# Side-chain swaps in a nanobody against a Sphingomonas DUF6916 protein

The target was a DUF6916 domain-containing protein from an unclassified Sphingomonas.

Target sequence: MTVKFELTTFAPHVGTVFEATAHGYDEVLTLVEARPSRRAIEGADGQPFSLLLQGRRTDLYFNSGLVTLHHAVLGTMELAISPLGPRPDGTFEYQIVFN

Starting nanobody, numbered sequentially along the chain: QVQLQESGGGLVQPGGSLRLSCAASGSNVEFWREGWYRQAPGKQREQVATINSGGITNYADSVKGRFTISRDNAKNTVYLQMNSLKPEDTAVYYCNAGHPESPLITMISWGQGTQVTVSS

Folding the sequences together gives this model.
Amino acid sequence: MTVKFELTTFAPHVGTVFEATAHGYDEVLTLVEARPSRRAIEGADGQPFSLLLQGRRTDLYFNSGLVTLHHAVLGTMELAISPLGPRPDGTFEYQIVFN
Amino acid sequence: QVQLQESGGGLVQPGGSLRLSCAASGSNVEFWREGWYRQAPGKQREQVATINSGGITNYADSVKGRFTISRDNAKNTVYLQMNSLKPEDTAVYYCNAGHPESPLITMISWGQGTQVTVSS
Repeated sequence: MTVKFELTTFAPHVGTVFEATAHGYDEVLTLVEARPSRRAIEGADGQPFSLLLQGRRTDLYFNSGLVTLHHAVLGTMELAISPLGPRPDGTFEYQIVFN
Repeated sequence: QVQLQESGGGLVQPGGSLRLSCAASGSNVEFWREGWYRQAPGKQREQVATINSGGITNYADSVKGRFTISRDNAKNTVYLQMNSLKPEDTAVYYCNAGHPESPLITMISWGQGTQVTVSS
């Protein structure tokens, strides 16, 4: 059974971590923010929203693409992630967009 | 294996200049983003300057107008020109560079660092 994802699915979990895996590499992503999107997307049911996540590694980052995320409460999901760029400490920020 | 080697550090008086170089071993590796970082004793590492594949640069506020990052793609070398140096610029300076591992993963290599000391 696929869980439908809404802003309220993630908002209680700000500050918690997702274990991300792709292509044999892993990262620990902290959910920093969950917020409604300012753009409406034609044909979408419900409210669009986005997640801001922060990685911990300084020796790699994930390019745009599909990653597997594991969360202690929300379980396992496959979502498209996009890098937003490095922070001053060399870790990367990421965005996940839901339409 | 990709290795980055910094050079050009040293001791300089306030107001002086240094140019740091970061050369990649293997010379044929294309980098998408290079950067200079520094770490002073007892402080967290901080970003100093970055340059992307399109030549777009960014600088920390503390170095704007004094430092310039540049790249020579033919030599796979990135430079940091540091002018008007101040004692607070004293740190170990590191370069890094991102290179593709796969369509989904970019690996980041770090140099071992070069010491810059600014004192009278």

All structures and binding outcomes described here were computed, not measured.

1. Once leucine 104 to methionine and threonine 106 to valine were introduced into CDR3, the nanobody became a tighter predicted binder. Met104 kept the backbone hydrogen bond to target Asn63 and added packing against target Ala22, His23, Gly65 and Leu66, perhaps because an unbranched chain fitted there more easily. Val106 gave up threonine's hydrogen bond to Asn63 but kept its backbone bond and packing with target Tyr61. Neither swap could be credited alone, and both entered the baseline.

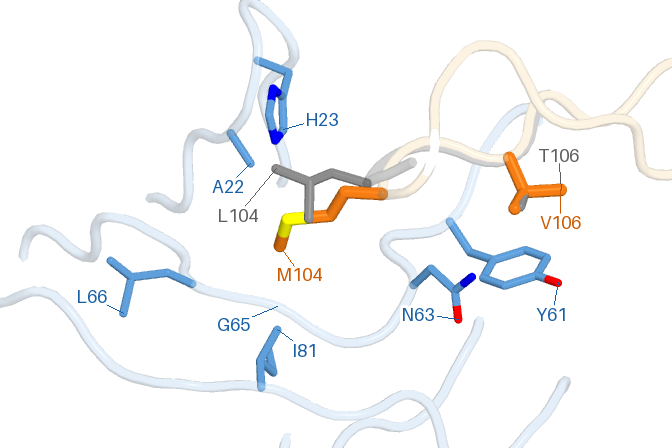
Leucine 104 to methionine and threonine 106 to valine, old side chains gray and new orange, with target residues including His23, Tyr61 and Asn63 in blue. These views use one predicted model apiece and draw its polar contacts as dashes; the description keeps to bonds found in a majority of the models.

2. The design with tryptophan 32 to leucine, arginine 33 to glycine, valine 106 to alanine and isoleucine 108 to valine was predicted to engage the target about as strongly as the baseline did. In CDR1, Gly33 lost arginine's contact with target Pro86. The smaller CDR3 residues kept their backbone bonds, though Val108 no longer reached target Thr58. A new contact between framework Tyr37 and target Gly90 may have offset these losses. The baseline stayed.

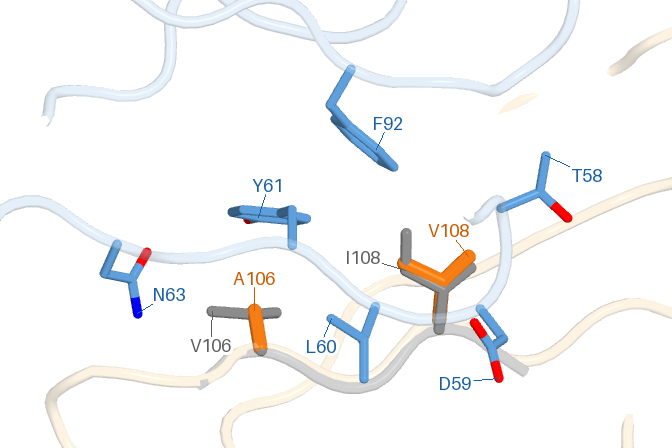
Isoleucine 108 to valine and valine 106 to alanine, beside target Thr58, Asp59, Tyr61 and Phe92.

3. For arginine 33 to tryptophan, isoleucine 105 to glycine, valine 106 to glycine and isoleucine 108 to threonine, the direction of predicted binding was steeply downward. The binder could not be placed reliably. In the baseline, Ile105 lay against target Tyr25 and Phe62, while Val106 and Ile108 covered target Tyr61. The glycines probably removed nonpolar surface and loosened the loop.

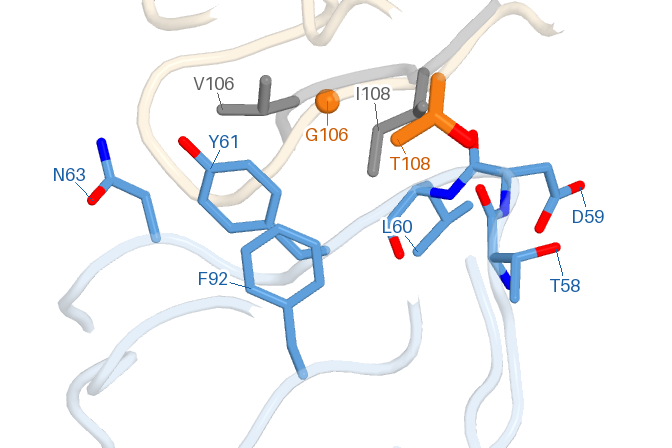
Isoleucine 108 to threonine and valine 106 to glycine, laid onto the earlier pose near target Asp59, Tyr61 and Phe92.

4. The predicted effect of glutamate 101 to arginine, methionine 104 to phenylalanine and isoleucine 105 to serine, judged against the baseline, was a large reduction in binding. No dependable complex emerged. Binder Glu101 and Ile105 had both touched target Tyr25, so reversing one's charge and making the other small and polar may have disrupted that patch. A rigid ring at 104 could also have contributed.

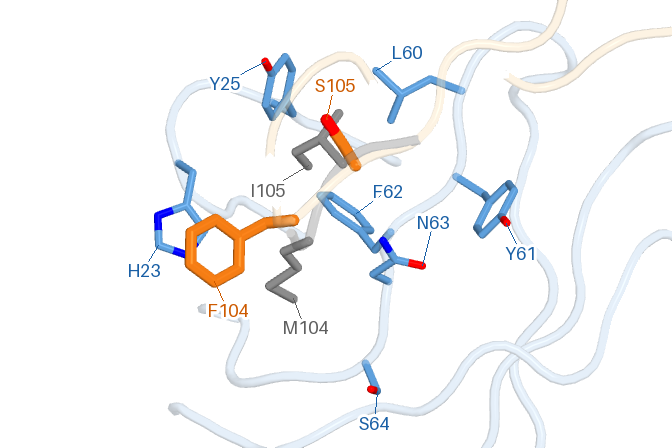
Methionine 104 to phenylalanine and isoleucine 105 to serine, with target His23, Tyr25 and Phe62.

5. With methionine 104 to leucine, valine 106 to alanine, methionine 107 to leucine and isoleucine 108 to valine, predicted affinity sank far below the baseline. Leu104 lost target Leu66, Val108 lost target Thr58, and binder Pro103 no longer hydrogen-bonded to target Asn63, although binder Trp32 now leaned on that residue. Design 2 had tolerated the same swaps at 106 and 108, which pointed toward the leucines or the combination.

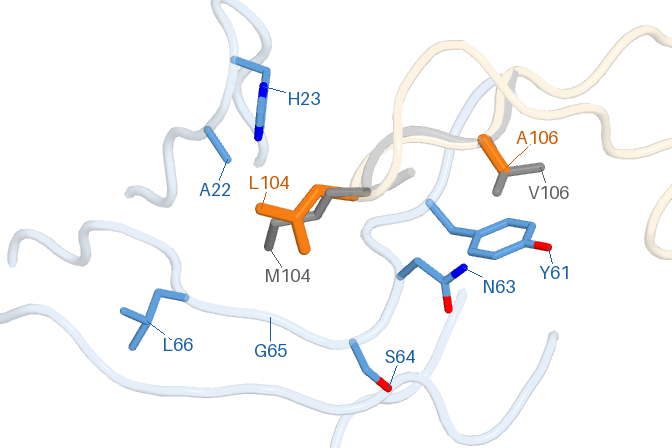
Methionine 104 to leucine and valine 106 to alanine, with target His23, Tyr61 and Leu66.

6. Once methionine 104 to leucine, valine 106 to tyrosine, methionine 107 to tyrosine and isoleucine 108 to histidine were introduced, the nanobody became a much weaker predicted binder. Its position on the target was uncertain. Consecutive rings replaced aliphatic side chains along target Leu60 and Tyr61, and may have been too bulky to let the backbones pair.

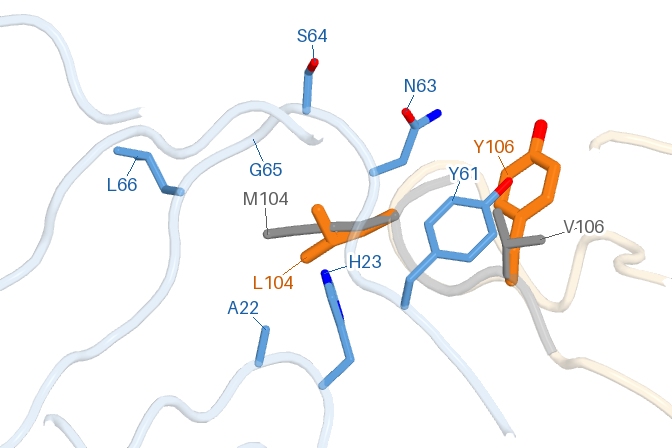
Methionine 104 to leucine and valine 106 to tyrosine, near target His23, Tyr61 and Asn63.

7. The design with proline 103 to leucine and isoleucine 105 to phenylalanine was predicted to engage the target far less strongly than the baseline did. It gave no trustworthy arrangement to inspect. Phenylalanine may have crowded target Tyr25 and Phe62, or leucine may have disturbed the backbone bond from binder position 103 to target Asn63.

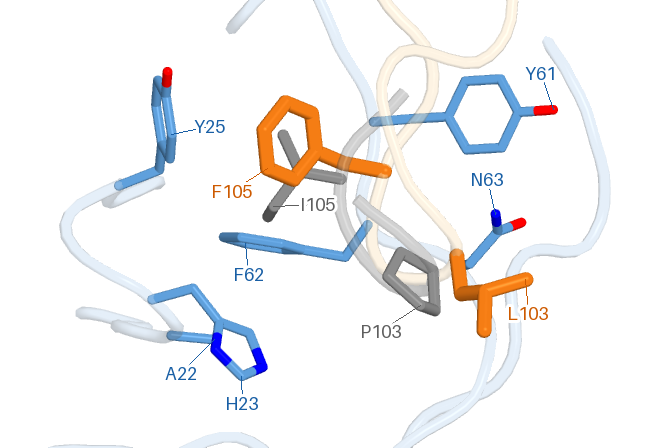
Isoleucine 105 to phenylalanine and proline 103 to leucine, with target Tyr25, Phe62 and Asn63.

8. For methionine 107 to aspartate, the direction of predicted binding was downward. Met107 had rested against target Tyr25 and Leu60, whereas Asp107 only grazed target Asp59 and Leu60. A short, charged side chain was probably a poor cover for this nonpolar patch, particularly beside another carboxylate.

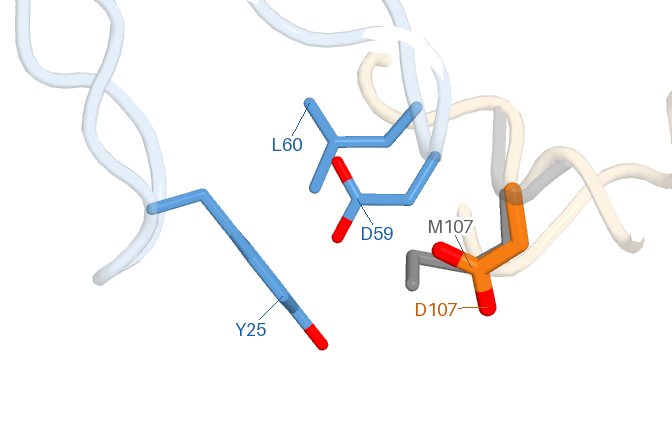
Methionine 107 to aspartate, with target Tyr25, Asp59 and Leu60.

9. The predicted effect of methionine 107 to leucine on binding was roughly neutral. Leucine preserved the packing against target Tyr25 and Leu60. Taken with the aspartate result, this suggested that the position needed hydrophobic character more than methionine itself. The baseline kept Met107.

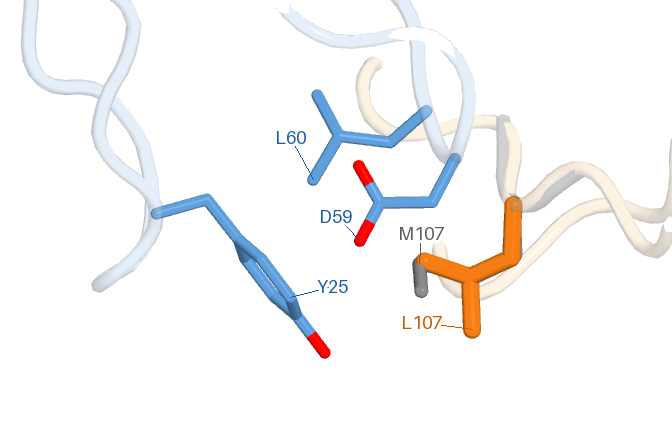
Methionine 107 to leucine, with target Tyr25, Asp59 and Leu60.

10. With proline 103 to serine, methionine 104 to leucine, valine 106 to asparagine and methionine 107 to tyrosine, expected affinity fell far below the baseline. The complex could not be modelled with confidence. Plausible costs included a polar amide against target Tyr61 and the loss of Met104's fit around target Ala22 and His23, but the swaps could not be separated.

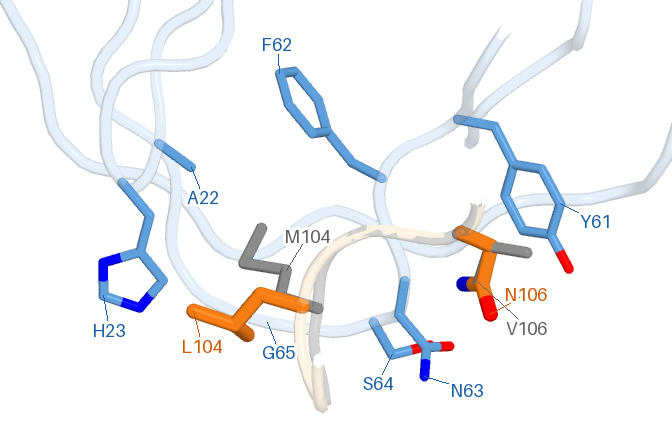
Methionine 104 to leucine and valine 106 to asparagine, near target Ala22, His23 and Tyr61.

11. Once asparagine 52 to aspartate, glycine 98 to alanine and proline 103 to glutamate were introduced, the nanobody became a tighter predicted binder. The contacts did not explain why. Positions 52 in CDR2 and 98 in CDR3 had no lasting contact with the target before or after, and Glu103 simply retained the backbone bond to target Asn63. An effect on loop shape was possible. All three swaps joined the baseline.

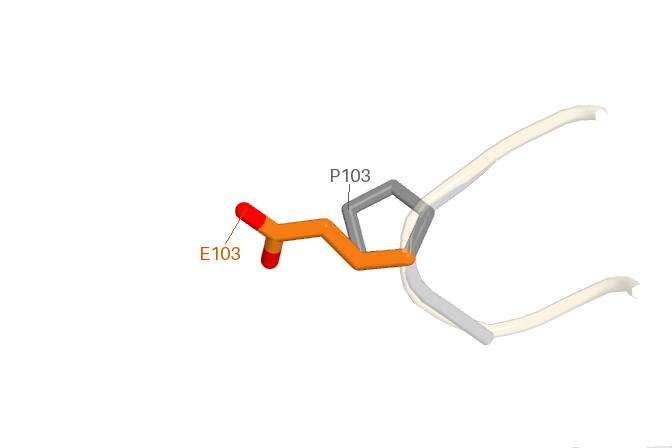
Proline 103 to glutamate, with no target residue near enough to be drawn.

12. The design with arginine 33 to isoleucine, methionine 104 to leucine and isoleucine 108 to histidine was predicted to engage the target much less strongly than the baseline did. No credible binding geometry was found. Each swap altered a contact residue: Arg33 had touched target Pro86, Met104 had by now spread over target Ala22, His23 and Phe62 through Gly65, and Ile108 had nestled against target Thr58 through Tyr61 and Phe92. A polar ring may have suited that last site poorly.

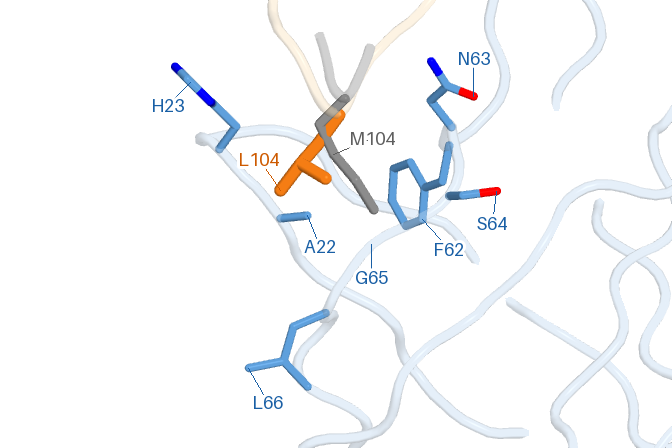
Methionine 104 to leucine, among target Ala22, His23, Phe62 and Gly65.

13. For valine 106 to methionine, predicted binding moved downward. Met106 kept the backbone bond and packing with target Tyr61 and even reached target Asn63, so lost contacts were no explanation. Valine's branched shape favors an extended backbone, and the longer, more flexible methionine may have cost more to hold in place.

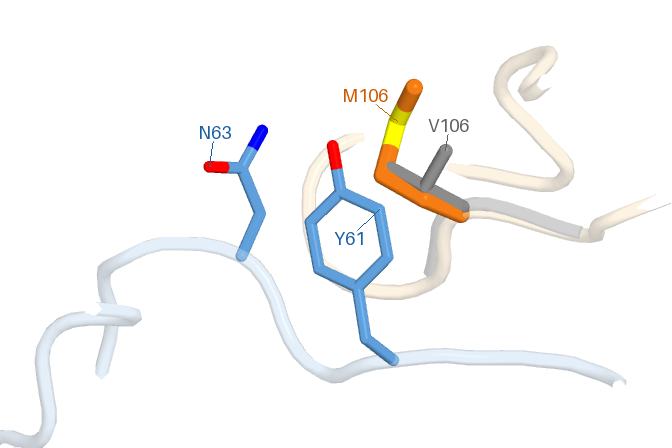
Valine 106 to methionine, beside target Tyr61 and Asn63.

14. The predicted effect of methionine 104 to isoleucine, valine 106 to alanine and isoleucine 108 to valine was a large reduction in binding. Ala106 and Val108 kept their predecessors' partners. Ile104 held the backbone bond to target Asn63, but its packing shrank to target His23 and Gly65. The shorter reach at 104 was the most visible loss, though not an isolated cause.

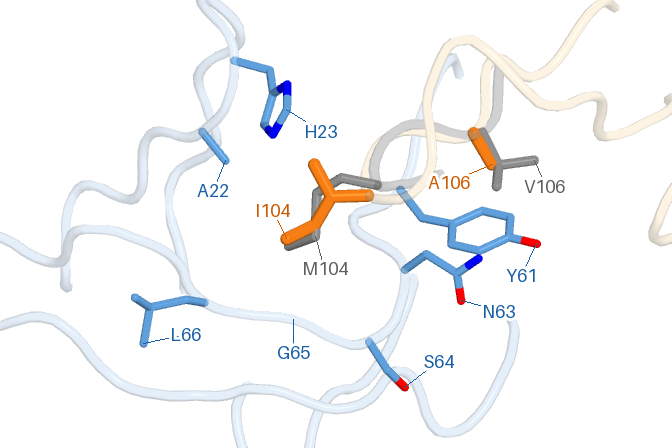
Methionine 104 to isoleucine and valine 106 to alanine, with target His23, Tyr61 and Gly65.

15. With valine 106 to proline, predicted affinity dropped far below the baseline. The binder had no well-defined placement. Val106 had formed a backbone hydrogen bond with Tyr61, in a target strand. Proline lacks an amide hydrogen and restricts the chain's angles, so it probably broke this strand-like pairing.

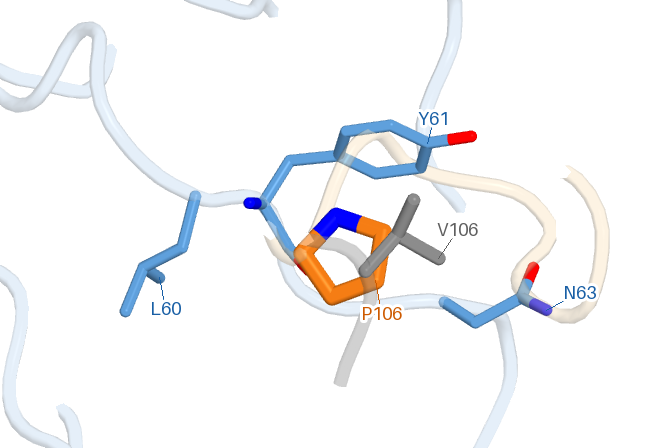
Valine 106 to proline, laid onto the earlier pose beside target Leu60, Tyr61 and Asn63.

16. Once glutamate 101 to arginine, valine 106 to alanine and isoleucine 108 to valine were introduced, the nanobody became a far weaker predicted binder. Arg101 still hydrogen-bonded to target Tyr25 but no longer lay against it, and Val108 lost target Thr58. These modest changes hardly accounted for the drop. The charge reversal, the smaller Ala106 surface against target Tyr61, or both may have mattered.

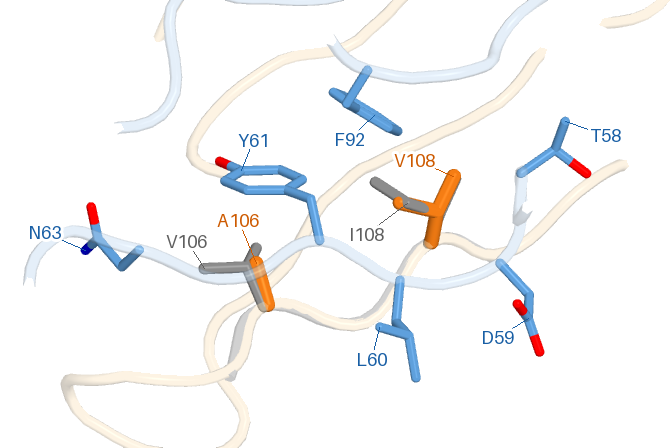
Isoleucine 108 to valine and valine 106 to alanine, near target Thr58, Tyr61 and Phe92.

17. The design with isoleucine 108 to valine alone was predicted to engage the target more strongly than the baseline did. Val108 kept the backbone bond to target Asp59 and packing with target Asp59, Tyr61 and Phe92, while releasing Thr58 and Leu60. The smaller side chain perhaps seated more comfortably. It joined the baseline, and its result suggested that the losses in designs 14 and 16 depended on the accompanying swaps.

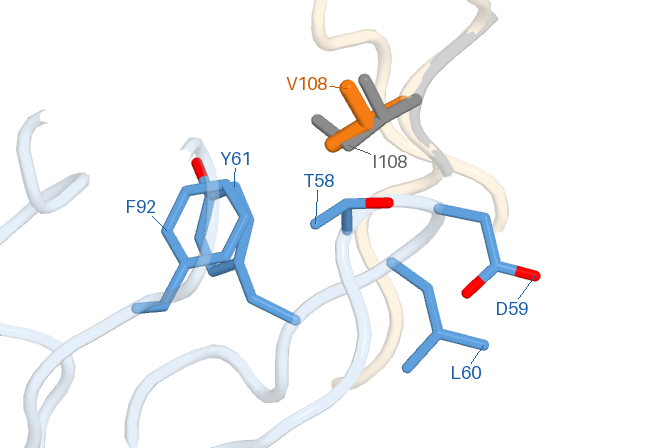
Isoleucine 108 to valine, with target Thr58, Asp59, Leu60, Tyr61 and Phe92.

18. For phenylalanine 31 to isoleucine, tryptophan 32 to leucine, isoleucine 56 to valine and methionine 107 to leucine, the direction of predicted binding was upward. The contacts offered no clear reason. Positions 31 in CDR1 and 56 in CDR2 made no persistent contact, and Leu32 only brushed target Tyr61. Leu107 rested on target Leu60 as methionine had, while binder Glu101 lost its hydrogen bond to target Tyr25. All four swaps were carried forward.

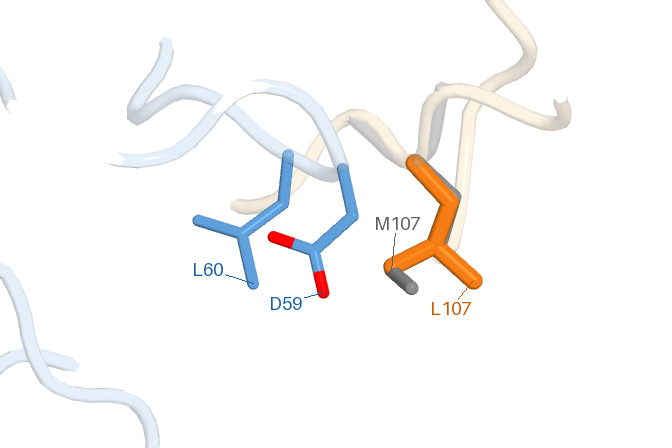
Methionine 107 to leucine, beside target Asp59 and Leu60.

19. The predicted effect of isoleucine 105 to glycine, judged against the baseline, was a large reduction in binding. Ile105 had pressed against target Tyr25 and Phe62, whereas Gly105 merely skimmed target Tyr25 and Tyr61. New packing by binder Glu101 on Tyr25 did not compensate. Lost hydrophobic contact and a floppier backbone were the likely causes, and the baseline stood.

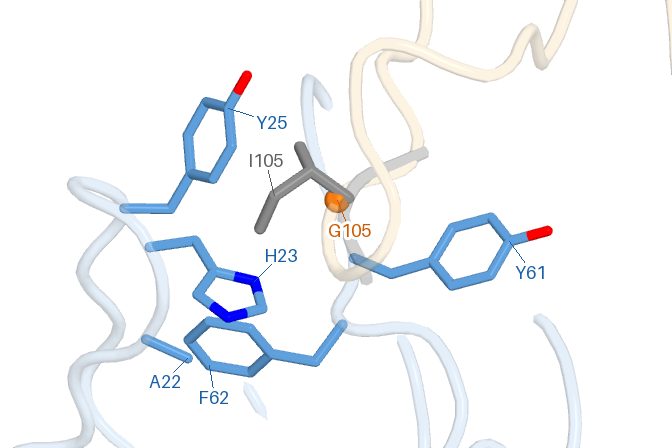
Isoleucine 105 to glycine, with target Tyr25, Tyr61 and Phe62.

Design 18 was the best overall, with a confidently modelled interface and far better predicted binding than the starting nanobody.

Final sequence: QVQLQESGGGLVQPGGSLRLSCAASGSNVEILREGWYRQAPGKQREQVATIDSGGVTNYADSVKGRFTISRDNAKNTVYLQMNSLKPEDTAVYYCNAAHPESEMIVLVSWGQGTQVTVSS

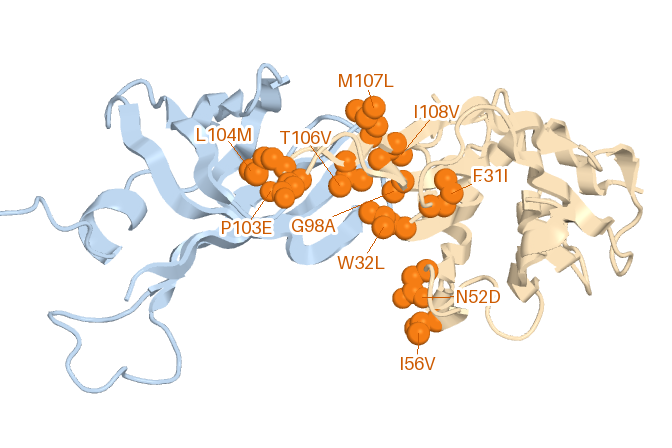
The final complex, with the target pale blue, the binder pale orange and side chains that differ from the start as orange spheres.

The predictions favored a CDR3 that paired like a strand with the target, joining the backbones of binder positions 104, 106 and 108 to target Asn63, Tyr61 and Asp59. Around it, binder Arg33 met target Pro86, and framework Tyr37, Gln47 and Trp110 met target Gly90, Pro88 and Thr58, respectively.

The favored side chains along this stretch were nonpolar and closely sized: isoleucine at 105 against target Tyr25 and Phe62, valine at 106 against Tyr61, leucine or methionine at 107 against Leu60, and valine at 108 against Phe92. Methionine appeared preferred at 104, since every design that replaced it fared far worse, though always alongside other swaps. The clearest things to avoid were glycine at 105, proline or methionine at 106 and aspartate at 107. New aromatic rings at 104 through 108 and arginine at 101 were also disfavored, but were seen only in combinations.